User: What surface of hemerythrin from Ideonella sakaiensis does this minibinder cover?

The target is: MSALTWSPALALQQPQMDDTHQEFVALLAALGDVAERPPAEQLGPLDRFIAHTVAHFGQEDAWMATIGFQPENCHARQHAEVLQLLHEVRRRLHDEGEGALVGALVPALAEWFVPHARNMDGGLAQVMAATGFDVATGTMRHPPDAPPQDTPDGR

The starting binder is: MSREERIEALRRVREMFRGRPDRSVEALERMREAVSGNPELEERVERFLEDYRRFARAYEEQMERFIERALRYLEREE

The predicted pose of the binder on its target:
Amino acid sequence: MSALTWSPALALQQPQMDDTHQEFVALLAALGDVAERPPAEQLGPLDRFIAHTVAHFGQEDAWMATIGFQPENCHARQHAEVLQLLHEVRRRLHDEGEGALVGALVPALAEWFVPHARNMDGGLAQVMAATGFDVATGTMRHPPDAPPQDTPDGR
Amino acid sequence: MSREERIEALRRVREMFRGRPDRSVEALERMREAVSGNPELEERVERFLEDYRRFARAYEEQMERFIERALRYLEREE
């Protein structure tokens, strides 16, 4: 049973994100397919999932930095926490044979991914669209105005 | 993307960010619990939550400021 299945409802209408999110879902499903198998059979799928996730989160973090988000933000923080958990699960799988952790991880990642992608990645995708952010050059056709300043009276 | 479409997209993002980040935080918490074992869980959870709340407020403030500036620019008659 797949914990997460790709559907158009997950699309954010940013091509690079949609591609990496489709692969995230596919690799998570592949990891789920081996979650009940011996640890040795789980390690390859887990390594492929981790490698994809490192690249996926790194790309989004770099885009946020280029656009001008502070590097210490909750979006980047969730990325860091998920990666820390993935590396810990990999260590326990490889060093201690704890294959049951992968079976617990897969549904938890699926439950986390949907609100994370919808809210945080969705917001980033819309900012990228509105600014005309070009992923190939890292430039914006319509950059925001001057950098943010403290405003005691927000609107 | 047309000017009207960009305005609508930014308004949708603004509405989406009115939701609390606690749904993804709650799922992340369950993930940490499922992986952690148990003896050190409470301290790690509390440190993560403190950091996350601080960073969540900053992120939401930046996103809202960015969106409001972009909307003012796009909605002007020029």

Advisor: It covers a broad, mostly helical face. Its second helix lies against target L85, A108 and W112, its first meets G123, Q126 and A130, and its long third helix runs from E81 to the loops bearing F69 and P144. All structures and binding effects here come from computation, not from experiment. Each round is compared with the baseline, the best design up to that point.

User: What does R to K at position 72 do?

Advisor: It is predicted to bind worse, and the replacement is dropped. Binder R72 has no lasting contact with the target, and the variant cannot be placed reliably, so contacts offer no explanation.

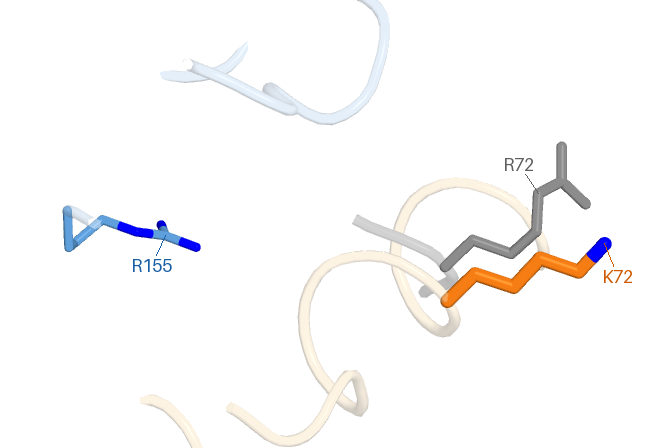
R to K at position 72 near target R155, with the old side chain gray, the new one orange and target residues blue. Each close-up shows one of several predicted models, with close polar atoms joined by dashes; a bond that most other predictions lack is treated as absent in the text.

User: And M to F at position 63?

Advisor: Predicted binding is worse. Binder M63 rests against target F69, G123 and V127. The variant's placement is uncertain, but a rigid ring may be too bulky where a flexible chain fits.

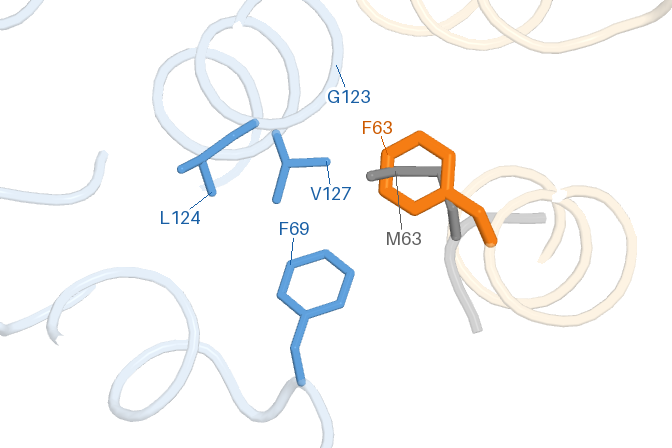
M to F at position 63, overlaid on the earlier pose, with target F69, G123 and V127.

User: How about Y to F at position 52 with F to Y at position 66?

Advisor: The pair is predicted to bind worse. One replacement removes the hydroxyl through which binder Y52 can hydrogen-bond to target Q78; the other adds a hydroxyl beside nonpolar target V127 and P144. No dependable pose emerges, and either could be responsible.

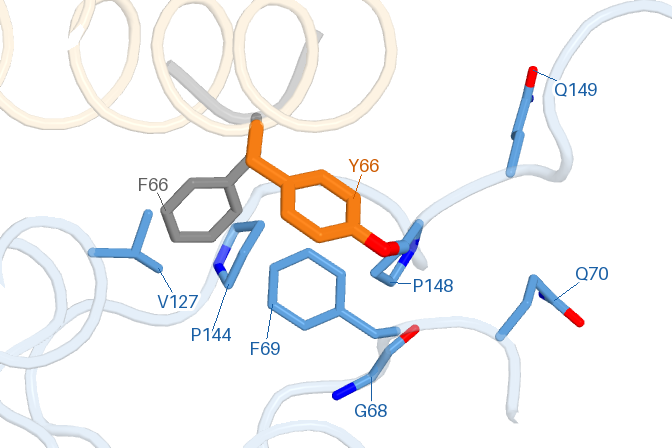
F to Y at position 66, with target F69, V127 and P144.

User: What about A to G at position 27 with Y to H at position 52?

Advisor: Predicted binding is about the same, so the baseline stays. Binder G27 only grazes target E111 and W112, where alanine nestles. Binder H52 keeps target C74 but gives up M120 and the hydrogen bond to Q78, suggesting that this bond is dispensable.

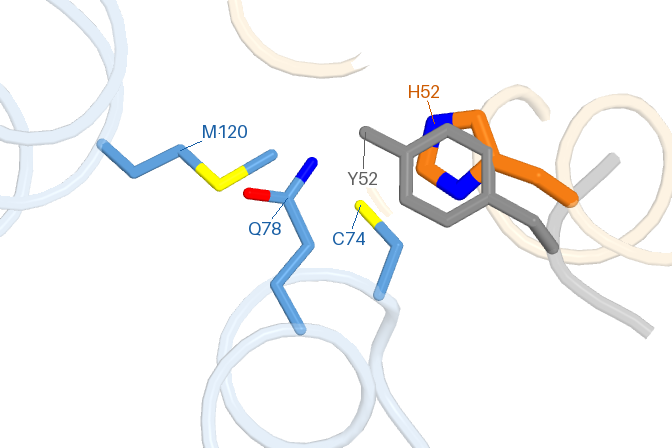
Y to H at position 52, with target C74, Q78 and M120.

User: Next, L to Y at position 28?

Advisor: This variant is predicted to bind worse. Binder L28 leans on target E81. Tyrosine may crowd that spot, though without a trustworthy pose this is a guess.

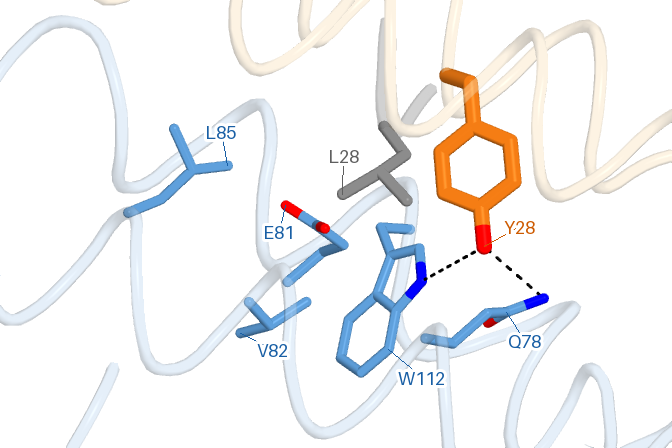
L to Y at position 28, with target E81, L85 and W112.

User: And F to M at position 48?

Advisor: It is predicted to bind far better and becomes the baseline. Binder F48 touches only target E81, whereas M48 also reaches Q78, V82 and W112 and forms a backbone hydrogen bond with Q78. Methionine's bendable chain probably follows this partly nonpolar hollow better than a flat ring, outweighing contacts lost by binder M31 and Y52.

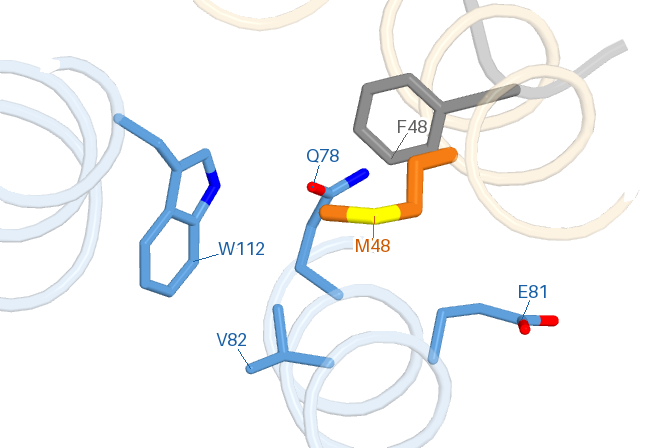
F to M at position 48, overlaid on the new pose, with target Q78, E81, V82 and W112.

User: What comes of A to H at position 34 with Y to Q at position 73?

Advisor: Together they are predicted to bind better, and both enter the baseline. Binder H34 lies against target P107 and A108, where alanine meets A104. Binder Q73 keeps target H142, loses Q149 and moves its hydrogen bond from the backbone of P147 to that of P143. A polar amide plausibly suits exposed loop backbone, but the credit cannot be divided.

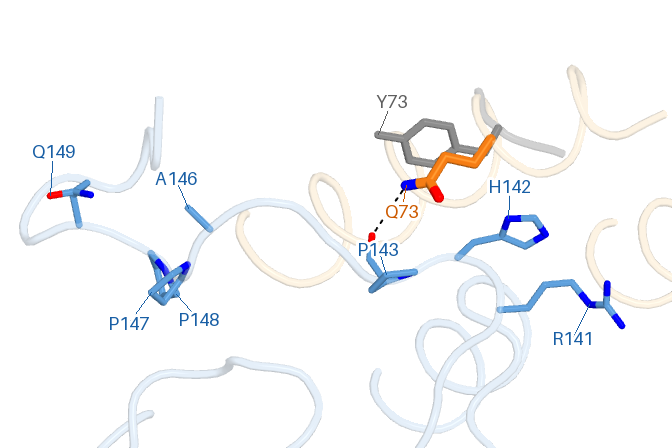
Y to Q at position 73, with target H142, P143, P147 and Q149.

User: How do L to Q at position 41 and R to Y at position 47 fare?

Advisor: Much worse binding is predicted, with no reliable pose. In the baseline, binder L41 touches target E88 and V89, and binder R47 forms a salt bridge with target E81. Losing either the nonpolar packing or the charge pair could be costly.

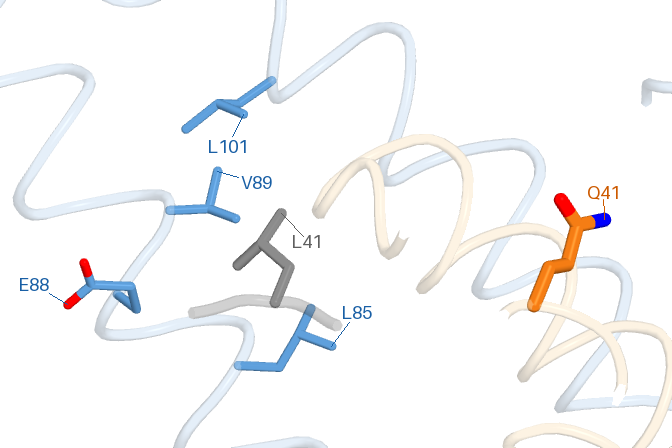
L to Q at position 41, overlaid on the earlier pose, with target L85, E88 and V89.

User: What about M to L at position 16?

Advisor: Predicted binding is essentially unchanged, and methionine stays. Binder M16 skims target A11 and Q13, while leucine sits more snugly on Q13. That contact appears to add little.

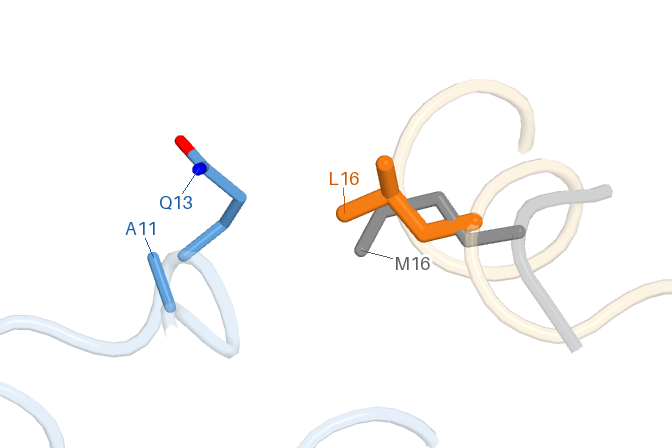
M to L at position 16, with target A11 and Q13.

User: And A to L at position 70?

Advisor: The design is predicted to bind far worse. Binder A70 fits against target A130 and T131; leucine trades A130 for P144. Elsewhere, binder Y59 loses its hydrogen bond to the backbone of target M120. The larger side chain may nudge the helix out of its seat.

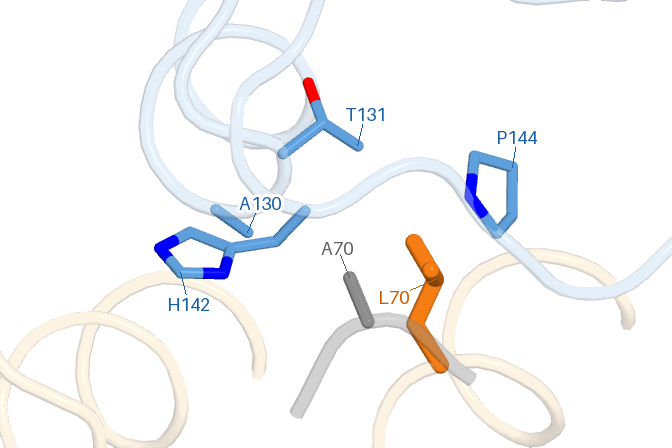
A to L at position 70, with target A130, T131 and P144.

User: What happens with L to Y at position 41 plus F to L at position 66?

Advisor: Predicted binding is far worse. Binder Y41 exchanges target E88 for L85 and L101 while keeping V89. Binder L66 retains target F69, V127 and P144 but loses I67 and G68. Thinner coverage of that loop may matter, though neither replacement is tested alone.

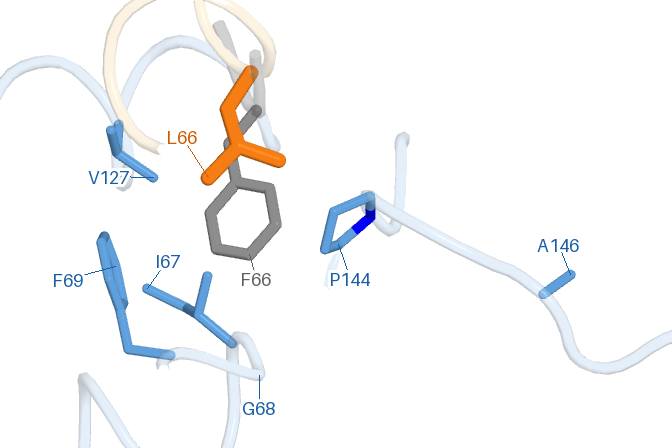
F to L at position 66, with target I67, G68, F69, V127 and P144.

User: And Y to V at position 59 with R to N at position 65?

Advisor: This pair is predicted to bind much worse, and its placement is unresolved. Binder Y59 contacts target F69, N73, H75 and M120, hydrogen-bonding to H75 and the M120 backbone. Valine lacks both the reach and the hydroxyl. Binder R65 has no persistent contact, making position 59 the likelier cause.

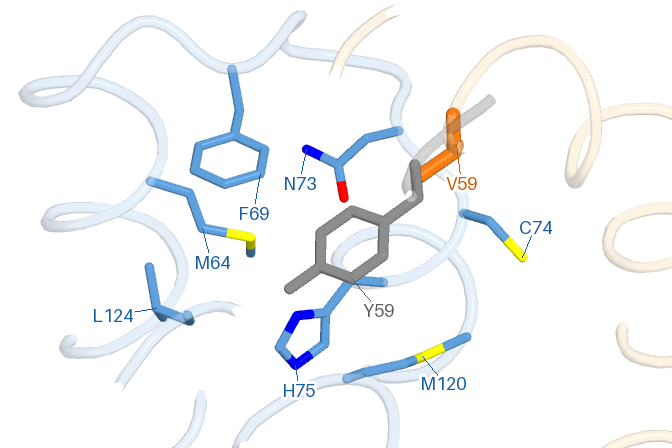
Y to V at position 59, with target F69, N73, H75 and M120.

User: What of Y to L at position 59 with A to S at position 70?

Advisor: Far worse binding is predicted, again without a dependable pose. Leucine cannot supply the ring or hydrogen bonds of binder Y59, and serine adds polarity beside target A130. Both rounds at position 59 point toward tyrosine, although each includes a second replacement.

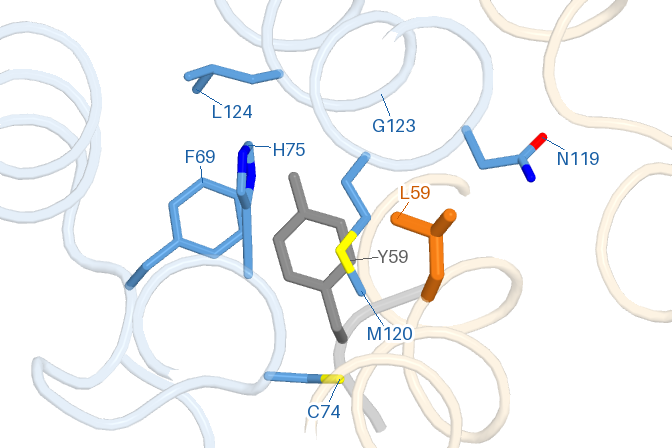
Y to L at position 59, overlaid on the earlier pose, with target F69, H75 and M120.

User: How about R to Y at position 30 with R to K at position 44?

Advisor: The variant is predicted to bind far worse and cannot be positioned with confidence. Binder R30 forms a salt bridge with target E111, and binder R44 forms one with target E81 while lying along Q84 and L85. Tyrosine removes a charge, and lysine offers fewer hydrogen-bond donors than arginine; either might contribute.

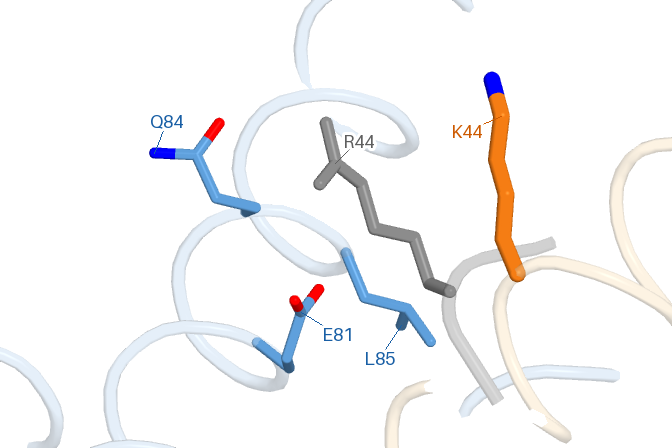
R to K at position 44, overlaid on the earlier pose, with target E81, Q84 and L85.

User: And L to R at position 10?

Advisor: It is predicted to bind much worse. Binder L10 rests on target A130, while arginine finds no stable partner. A long, charged chain seems a poor match for this small nonpolar spot.

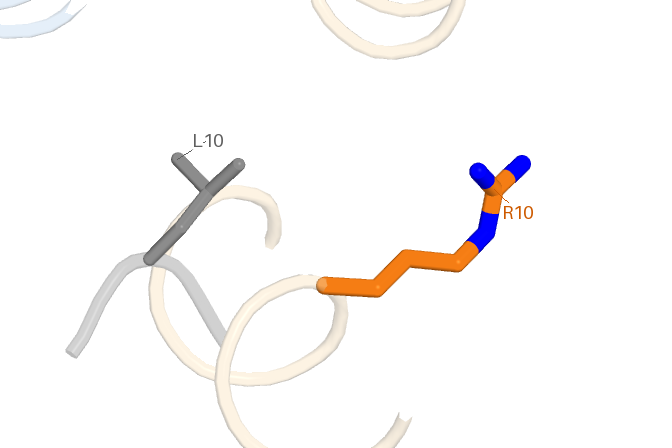
L to R at position 10, overlaid on the new pose, with no target residue near enough to draw.

User: What does M to Q at position 63 do?

Advisor: Predicted binding stays about level, so methionine remains. Binder Q63 keeps target G123 and V127 and adds F69, while binder Y59 loses its bond to target M120. Given the phenylalanine result, a slim, flexible shape seems to matter more here than polarity.

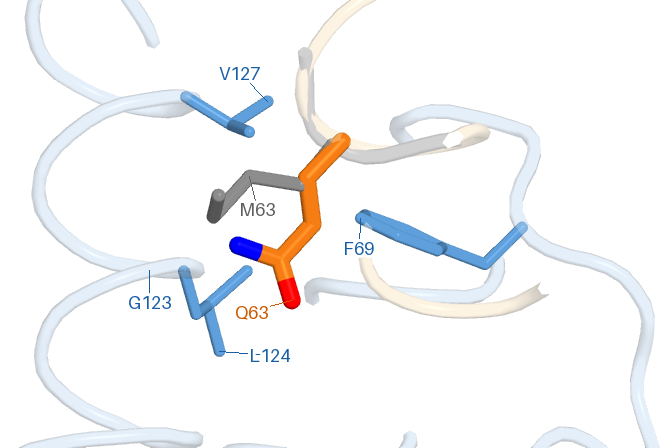
M to Q at position 63, with target F69, G123 and V127.

User: And M to F at position 48?

Advisor: Restoring phenylalanine is predicted to bind far worse. The ring touches target Q78, E81 and W112 but loses V82 and the backbone hydrogen bond, and the binder shifts. This supports the idea that methionine fits the hollow better.

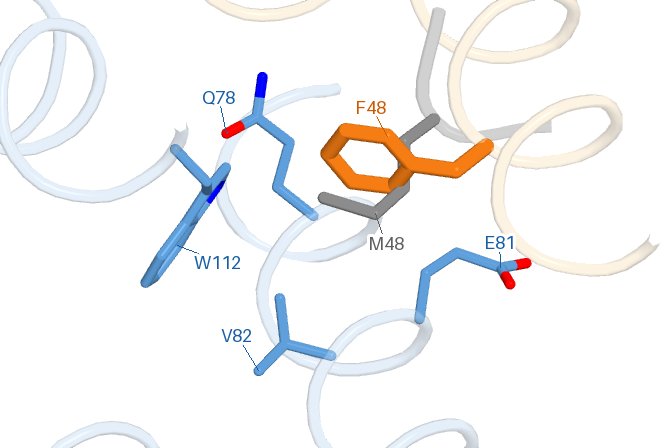
M to F at position 48, with target Q78, E81, V82 and W112.

User: What about V to A at position 13?

Advisor: This one is predicted to bind better and becomes the baseline. Binder V13 touches target Q126, whereas alanine meets G123. The pose shifts, and binder R6 leaves the like-charged target R141 and hydrogen-bonds to H142. A smaller side chain may let the first helix settle closer. However, R6 also leaves R141 in the previous round, so that alone cannot explain the gain.

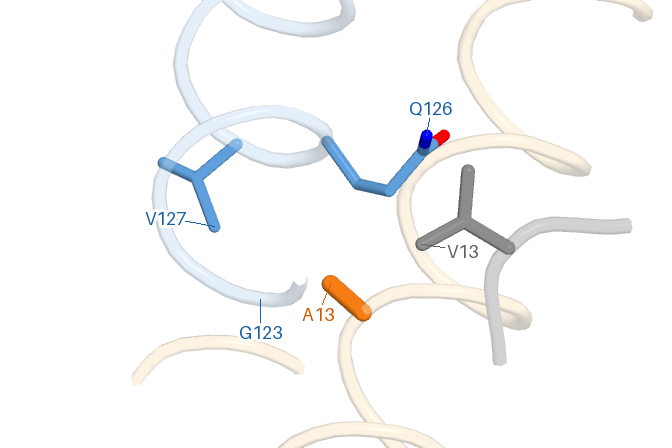
V to A at position 13, overlaid on the new pose, with target G123, Q126 and V127.

User: And G to E at position 19?

Advisor: Predicted binding is far worse. Both residues merely brush target N119, and binder F17 loses target V127. The contacts explain little; perhaps this binder loop needs glycine's backbone freedom.

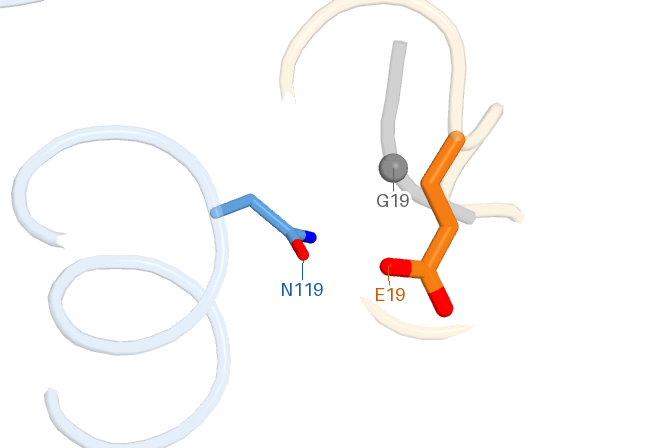
G to E at position 19, with target N119.

User: Which design comes out best overall?

Advisor: The one carrying V to A at position 13, A to H at position 34, F to M at position 48 and Y to Q at position 73. It is predicted to bind far better than the start, with a confidently modelled interface.

Its sequence is: MSREERIEALRRAREMFRGRPDRSVEALERMREHVSGNPELEERVERMLEDYRRFARAYEEQMERFIERALRQLEREE

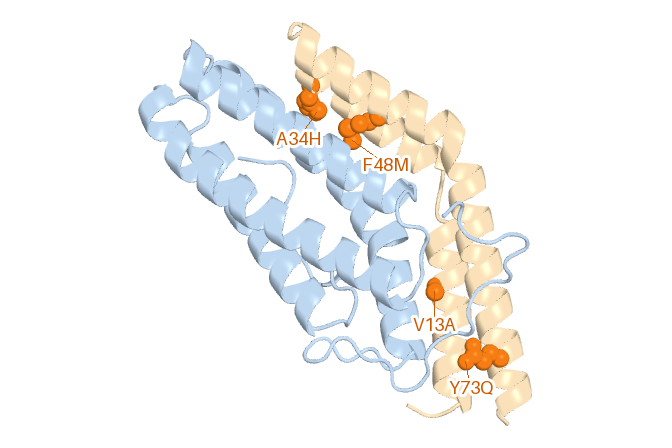
The final complex, with the target pale blue, the binder pale orange and side chains that differ from the start as orange spheres.

User: So what does this target want from a binder?

Advisor: The predictions most clearly favor flexible methionine at binder position 48, against target E81, V82 and W112. They also favor alanine at binder position 13 facing target G123, leucine at 10 on target A130, a slim chain at 63 near target F69, and glycine in the loop at 19.

Paired replacements give less certain support to binder Y59 against target H75 and M120, F66 against target F69 and V127, L41 by target V89, and arginines at 30, 44 and 47 near the target's acidic residues. Binder H34 and Q73 are favored as a pair.

The changes to avoid, by these predictions, are aromatic rings at binder positions 28, 48 and 63, added bulk at 70, and a charged side chain at 10 or 19.